User: What surface of the toxin YoeB does this nanobody cover?

The target sequence is: MKITFVPNGWEDYVYWQTTDRKILKKINQLIDDITRDDPFTGIGKPEPLRHHLSGAWSRRINDEHRLVYLVSDDNLVILSARYHYDP

The starting nanobody is: QVQLQESGGGLVQPGGSLRLSCAASGFTFRTLYMSWVRQAPGEGREWVSVIIESGGYTYYVDSVKGRFTIARDNVKNTLYLLMDSLKSDDTAVYYCAKLAVARKKRLREYWGQGTQVTVSS

The predicted pose of the binder on its target:
């Protein structure tokens, strides 16, 4: 599976590299879990954003932050790794 | 307040074409993507296409690849869906949606009211 960071997702990832290494480690664990088997089950309580309406999913990094991603054409697209989704 | 308004739906014959528009207004700190989602009668919602950020990346559901084109005009702040070679299976209400960073640094999803597309002989 390819892994693609869009600009916002990459900015969030880099932000954590210099801000909080524990959060970065969690993000890496989530990405590894997504690509290992089923992208839509596993650690971090995977949930579709608002009833599958946008095709994107989230996994919990912590109480405040979510990893938001989309899977299409055997490509994992990281959209965001910061902030909480508010339906 | 963010508002999305779709237009351009209607009745067309199989093989016909339509262009849907979604006029966007209001402020967000950063738009992550905009998308088209459709809902056929008696069915769940299906995402159709997404354009990520300002138009650099586009994705389509397999059933519309080669027939539909998503595009964004950043000057007019309008999202388009160009639909060609329409089939009866494309009959649905089409919604415009936006995922963006909102107030209090939260991600929020915004929706239009939908526009009806009917493909019938």
């Amino acid at each position: 599976m390819k892994i693609t960071f869009v600009p916002n997702g990459w900015e969030d990832y880099v932000y954590w590299q210099t801000t909080d290494r524990k959060i970065l480690k969690k993000i890496n664990q989530l990405i590894d879990d997504i690509t290992r088997d089923d992208p839509f089950t596993g650690i971090g309580k995977p949930e579709p954003l608002r009833h599958h309406l946008s095709g994107a999913w989230s996994r919990r990094i912590n109480d405040e932050h979510r990893l938001v991603y989309l899977v299409s054409d055997d490509n994992l697209v990281i959209l965001s790794a910061r902030y909480h989704y508010d339906p | 307040q963010v508002q999305l308004q779709e237009s351009g739906g209607g009745l067309v014959q199989p093989g016909g074409s339509l262009r849907l528009s979604c006029a966007a207004s209001g402020f967000t700190f950063r738009t992550l993507y905009m998308s088209w989602v459709r809902q056929a009668p008696g069915e769940g919602r299906e995402w159709v296409s997404v354009i990520i950020e300002s138009g650099g990346y586009t994705y389509y559901v397999d059933s519309v690849k080669g027939r539909f084109t998503i595009a964004r005009d950043n000057v007019k702040n309008t999202l388009y869906l160009l639909m060609d070679s329409l089939k009866s299976d494309d009959t649905a209400v089409y919604y415009c949606a936006k995922l963006a960073v909102a107030r209090k640094k939260r991600l929020r999803e915004y929706w239009g009211q939908g526009t009806q597309v009917t493909v019938s002989s």

Model: It covers a patch of beta strands, the beginning of a helix, a loop in the middle of the chain and the aromatic C-terminal tail. All structures and binding outcomes here are computed, with none measured. Each variant is compared with the incumbent, meaning the best design so far.

User: What happens when binder Arg106 changes to Val?

Model: This CDR3 arginine hydrogen-bonds to target His84 and lies against Asp86 in the same tail. The variant comes out far behind in the prediction. It has no reliable pose, so its contacts are unknown, but a short, nonpolar valine presumably cannot replace arginine's reach and hydrogen bonding.

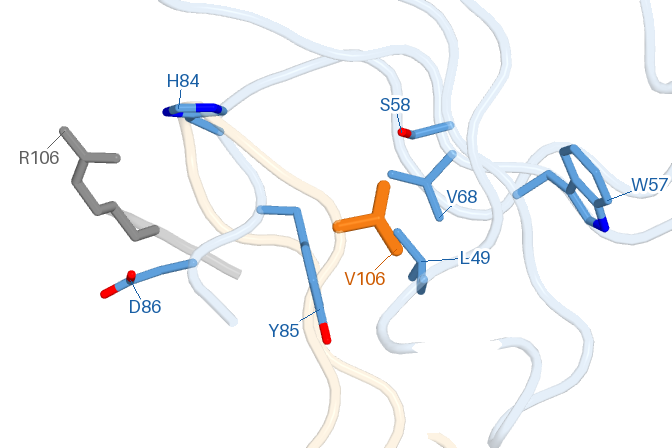
Arg106 to Val is overlaid on the earlier pose near target His84, Tyr85 and Asp86, with the old side chain gray, the new one orange and target residues blue. In every panel, a dashed line is a polar contact in that particular model; the discussion ignores those that don't recur across predictions.

User: And its neighbor, Leu107 to Asp?

Model: Leu107 rests on target His84 and Tyr85, while its backbone hydrogen-bonds to those of target His84 and Asp86. The modelled interface deteriorates sharply, leaving no dependable pose. A carboxylate is probably costly to bury against these rings, especially near the target's negative Asp86.

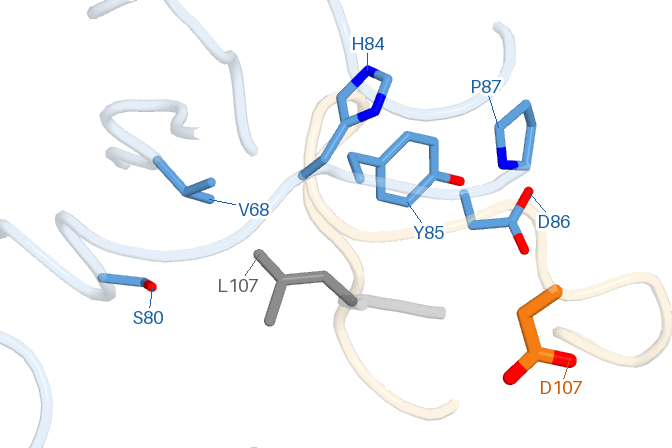
Leu107 to Asp is placed on the earlier pose beside target His84, Tyr85 and Asp86.

User: What about Leu32 to His in CDR1?

Model: The leucine touches target Asn8 in the helix. Histidine is predicted to be strongly deleterious. The binder's placement becomes uncertain, though a rigid, polar ring may fit poorly in space suited to an aliphatic side chain.

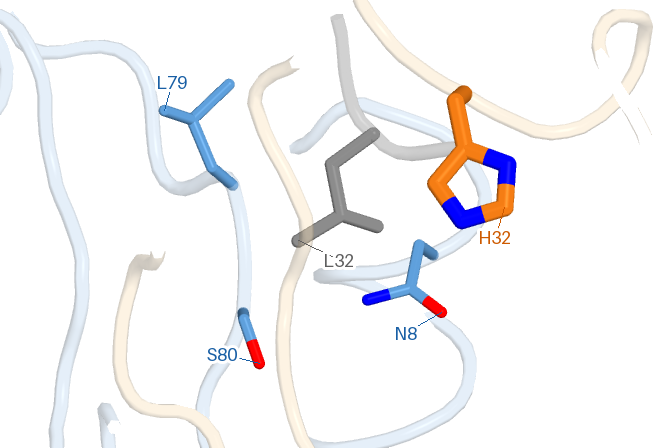
Leu32 to His is superimposed on the earlier pose near target Asn8 and Leu79.

User: How does Glu53 to Pro in CDR2 fare?

Model: The glutamate contacts target Pro7 and hydrogen-bonds to the backbone of target Asn8. This variant falls far behind in the prediction, with no trustworthy pose. Proline restricts the backbone and has no polar side chain, so it could both distort the loop and remove that bond.

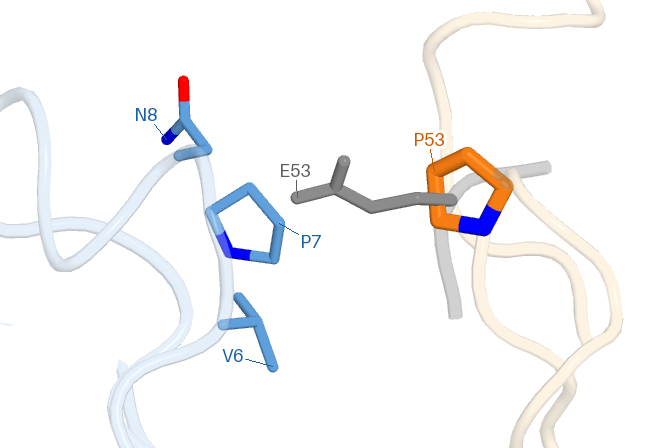
Glu53 to Pro is laid onto the earlier pose by target Val6, Pro7 and Asn8.

User: What does Lys105 to Trp do in CDR3?

Model: Lys105 lies along target Tyr83, close to the like charge of target Arg82. The modelled interface deteriorates greatly. No convincing pose emerges, but the bulky indole may cost more than any relief from charge repulsion is worth.

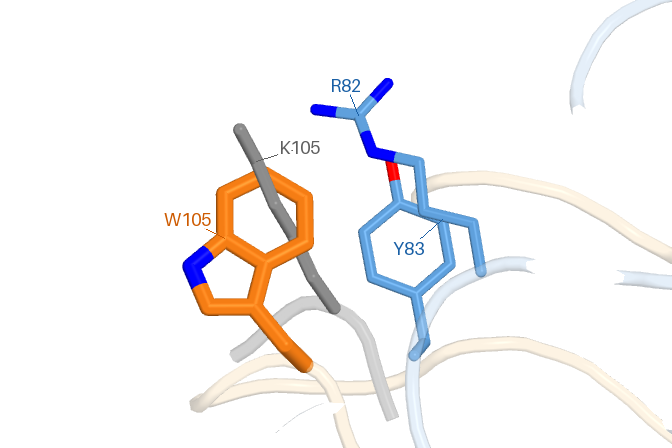
Lys105 to Trp appears with target Arg82 and Tyr83.

User: And Val101 to Ala in the same loop?

Model: Val101 also touches target Tyr83. Alanine comes out behind in the prediction, and its contacts cannot be assigned reliably. Losing the branched side chain may leave this part of CDR3 less well supported.

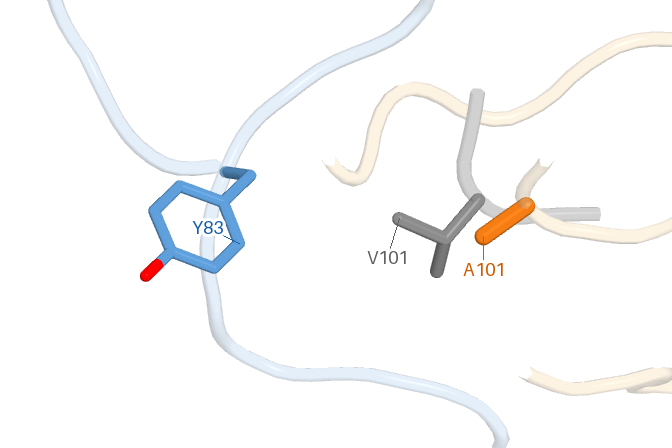
Val101 to Ala is shown beside target Tyr83.

User: What follows from binder Glu109 to Gln?

Model: This CDR3 glutamate hydrogen-bonds to target Ser54 and leans on target Tyr85. The change is predicted to be deleterious, and the pose is uncertain. Glutamine has nearly the same size, which suggests that the charge or the paired acceptor oxygens of the carboxylate matter.

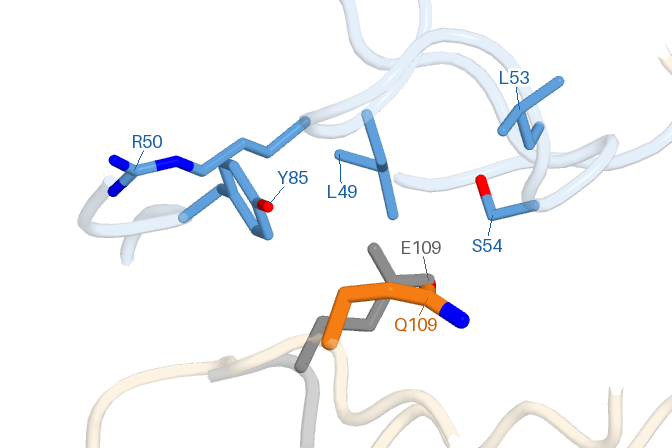
Glu109 to Gln is drawn with target Leu53, Ser54 and Tyr85.

User: Back in CDR1, what about Leu32 to Asn?

Model: The incumbent is still the starting design, with Leu32 against target Asn8. Asparagine comes out far behind in the prediction and yields no settled pose. Together with histidine, it points to a preference for a nonpolar side chain here.

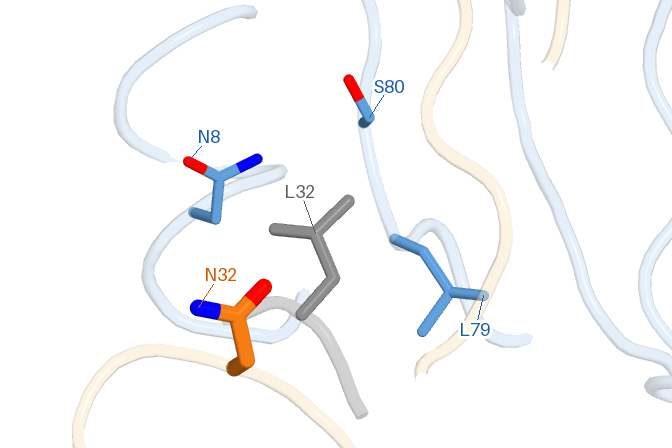
Leu32 to Asn is overlaid on the earlier pose near target Asn8 and Leu79.

User: How does Gly55 to Val in CDR2 fare?

Model: The glycine has no persistent contact with the target. The modelled interface improves, and this variant becomes the incumbent. Val55 meets target Thr4 and Val6, probably adding nonpolar contact where glycine has no side chain to offer.

Nearby, binder Leu32 gains target Leu79, binder Ser54 gains target Pro7, and binder Ile52 shifts from target Val6 to Val77. Binder Tyr59 loses target Val77, and binder Glu53 loses its bond to target Asn8. That bond thus seems dispensable, making backbone strain the likelier explanation for the proline result.

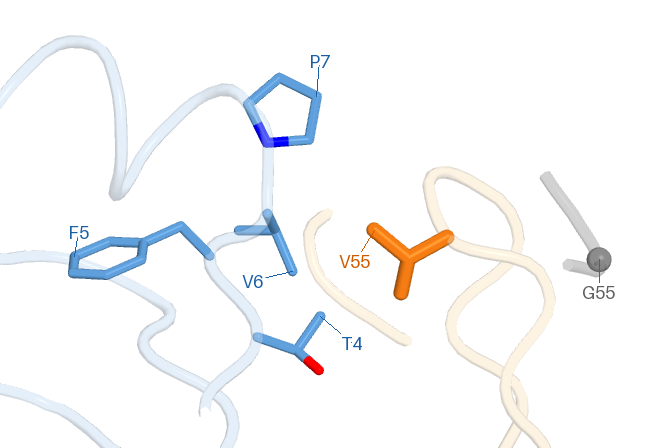
Gly55 to Val is shown near target Thr4 and Val6, with the old binder laid onto the new pose.

User: With Val55 in place, what does binder Glu109 to Leu do?

Model: In this incumbent, Glu109 both touches and hydrogen-bonds to target Tyr85. Leucine is predicted to be severely deleterious. No pose is secure enough to interpret, but its side chain cannot hydrogen-bond at all, and the result again suggests a need for the carboxylate.

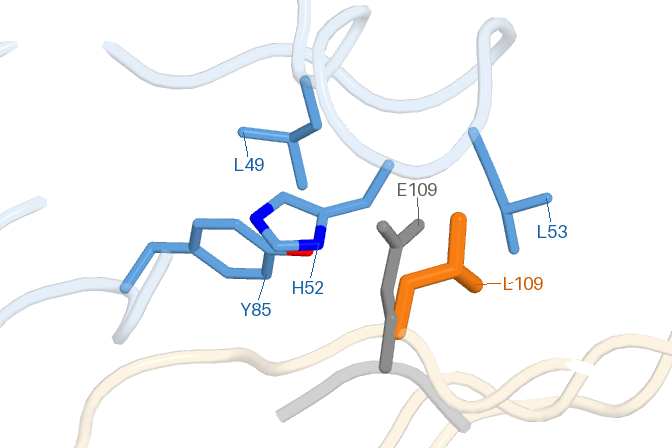
Glu109 to Leu is set on the earlier pose beside target Leu53 and Tyr85.

User: And Lys104 to Asn in CDR3?

Model: Lys104 makes no lasting target contact. The change is predicted to be neutral and is not kept. Asparagine grazes target Asp86, and binder Trp111 picks up target His52, but these additions apparently contribute little.

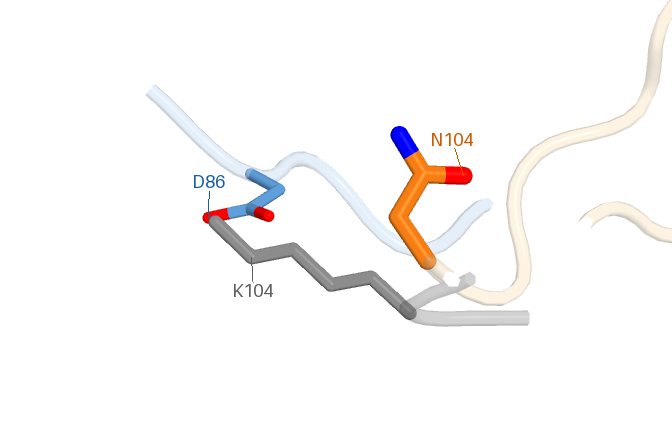
Lys104 to Asn appears next to target Asp86.

User: What about binder Lys105 to Arg?

Model: The lysine still sits against target Tyr83 and near target Arg82. The prediction puts this variant level with the incumbent, which stays. Arginine keeps both relationships, while binder Ile52 loses contact with target Val77. Unlike tryptophan, it preserves a long, flexible, positive side chain, which may be what this position needs.

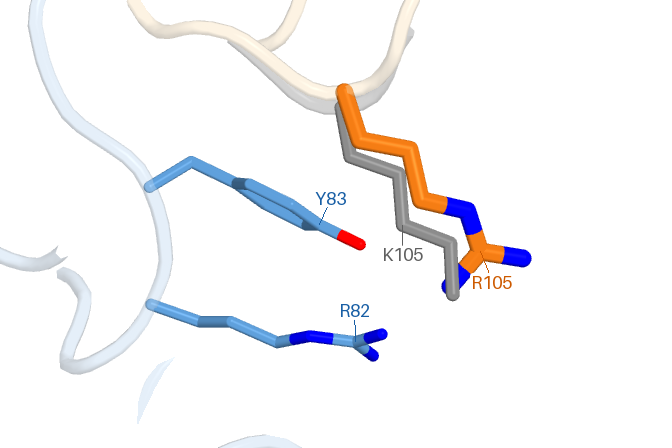
Lys105 to Arg is drawn beside target Arg82 and Tyr83.

User: How does binder Leu32 to His behave in the Val55 background?

Model: Leu32 now touches target Leu79 as well as Asn8. Once again the modelled interface deteriorates sharply, without a reliable pose. The same outcome in both backgrounds strengthens the inference that this site favors hydrophobic packing.

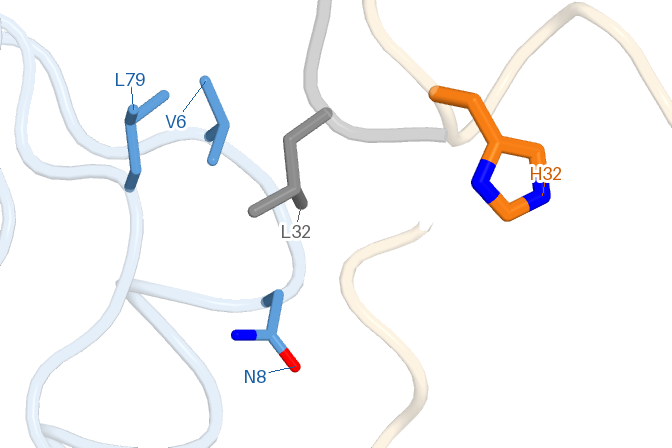
Leu32 to His is shown with target Val6, Asn8 and Leu79.

User: What happens with Arg30 to Leu in CDR1?

Model: Arg30 touches and hydrogen-bonds to target Asn8 and forms a salt bridge with target Glu11. The modelled interface holds about steady, so the incumbent keeps arginine. Leucine retains only the packing against Asn8, but binder Lys105 gains a hydrogen bond to that residue and a salt bridge with target Asp12. These may compensate for the lost polar contacts.

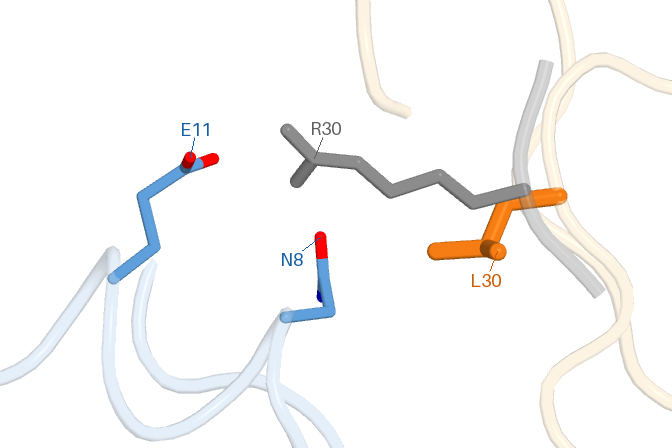
Arg30 to Leu appears with target Asn8 and Glu11.

User: And Tyr57 to Leu in CDR2?

Model: The tyrosine hydrogen-bonds to the backbone of target Ser72 and rests on target Asn75. Leucine comes out ahead in the prediction and joins Val55 in the incumbent. It only brushes target Asn75 and Val77. However, binder Tyr59 gains a hydrogen bond to target Asn75 and a contact with target Leu70, which binder Trp47 no longer touches. The smaller residue may help indirectly, by letting Tyr59 settle against the strands.

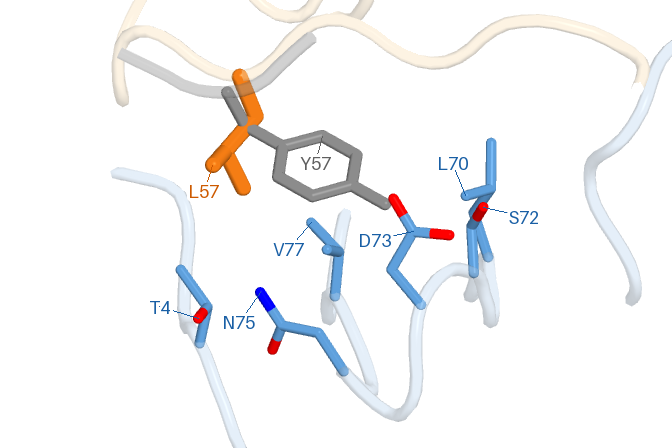
Tyr57 to Leu is drawn among target Leu70, Ser72, Asn75 and Val77.

User: What does binder Lys104 to Thr do?

Model: This lysine still lacks a steady partner on the target. The change is predicted to be beneficial and is carried forward with Val55 and Leu57. Threonine lightly touches target Tyr83 and Asp86, and binder Glu109 gains a hydrogen bond to target His51. Such faint contacts at position 104 hardly explain the gain, and asparagine also removes the charge without predicted benefit. Threonine's branching may favor a useful CDR3 shape, although the backgrounds differ.

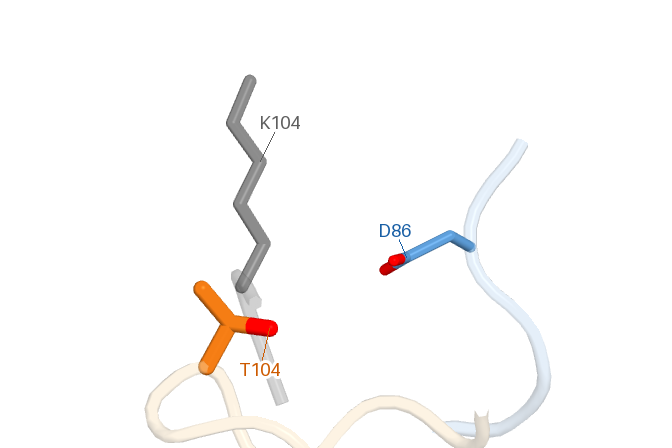
Lys104 to Thr is shown near target Asp86.

User: How about binder Leu107 to Phe?

Model: Leu107 lies against target His84 and Tyr85 and shares a backbone hydrogen bond with that histidine. The variant comes out neither ahead nor behind in the prediction, so leucine stays. Phenylalanine preserves these contacts and reaches target Val68 and Ser80. Binder Trp47 also gains target Leu53, and binder Lys105 gains target Arg82. Set beside aspartate, this suggests that hydrophobic character matters here, while extra bulk adds little.

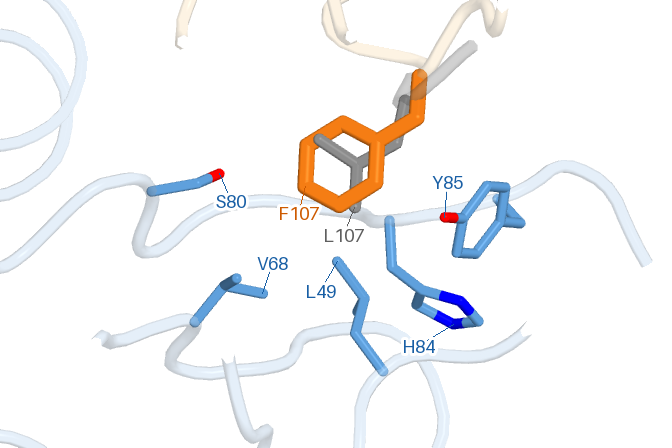
Leu107 to Phe appears among target Val68, Ser80, His84 and Tyr85.

User: What follows from Ile52 to Gln in CDR2?

Model: The isoleucine sits against target Val77 on a strand. Glutamine is predicted to be highly deleterious and leaves the binder's placement in doubt. A flexible, polar amide is probably a poor partner for this nonpolar patch.

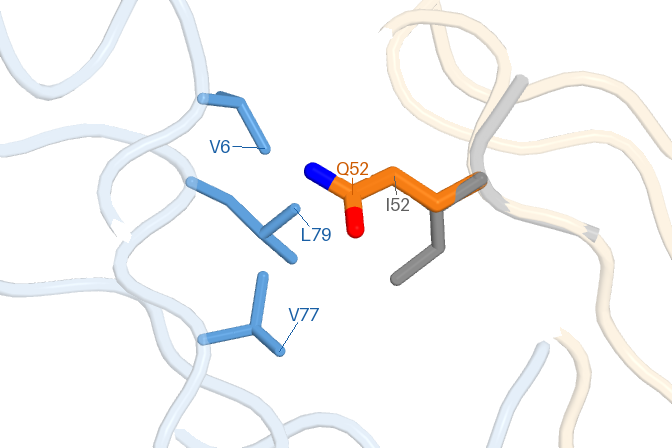
Ile52 to Gln is overlaid on the earlier pose by target Val6, Val77 and Leu79.

User: And binder Val101 to Thr?

Model: In the incumbent, Val101 only skims target Asn8. The change is predicted to be neutral and is not adopted. Threonine makes the same light contact. It shares valine's branched shape, which alanine lacks, so shape may count for more than polarity, though the alanine result comes from a different background.

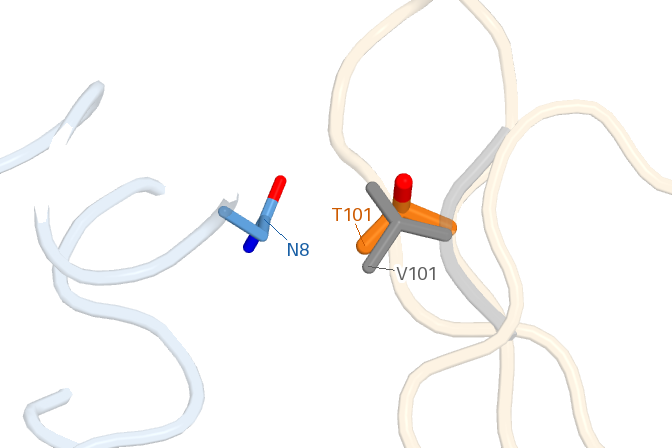
Val101 to Thr is drawn beside target Asn8.

User: Which design is best overall?

Model: The incumbent carrying Gly55 to Val, Tyr57 to Leu and Lys104 to Thr comes out far ahead of the start in the prediction, and its interface is modelled with confidence.

Its sequence is: QVQLQESGGGLVQPGGSLRLSCAASGFTFRTLYMSWVRQAPGEGREWVSVIIESVGLTYYVDSVKGRFTIARDNVKNTLYLLMDSLKSDDTAVYYCAKLAVARTKRLREYWGQGTQVTVSS

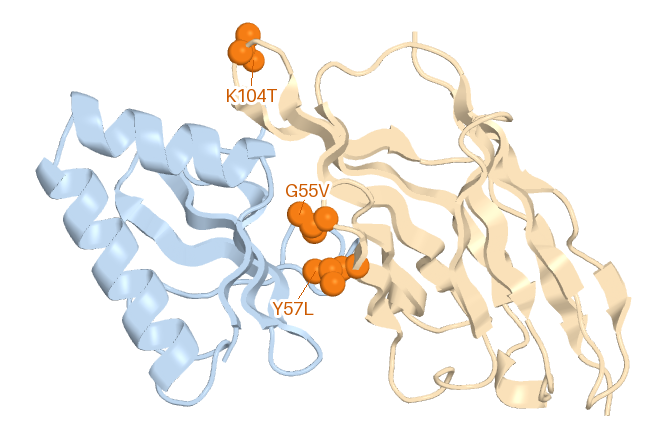
The whole final complex shows the target in pale blue and the binder in pale orange, with side chains that differ from the start as orange spheres.

User: What does this target want from a binder?

Model: Over the strands and the start of the helix, the predictions favor aliphatic side chains: binder Leu32 on target Asn8 and Leu79, binder Ile52 on target Val77, and binder Val55 on target Thr4 and Val6. Leucine is preferred to tyrosine at binder position 57. Binder Tyr33, Trp47 and Trp111 cover the target loop from Leu53 to Gly55, though no variant tests them.

Along the target's tail, they favor a CDR3 with arginine at 106 to pair with target Asp86, leucine or phenylalanine at 107 against target His84 and Tyr85, and glutamate at 109 to hydrogen-bond with target His51 and Tyr85. Position 105 suits a long, positive residue, and the final lysine there reaches target Glu11 and Asp12. Small branched side chains suit the supporting positions, with valine or threonine at 101 and threonine at 104.

The predictions argue against polar replacements at binder positions 32 and 52, proline at 53, alanine at 101, tryptophan at 105, valine at 106, a negative charge at 107 and loss of the carboxylate at 109.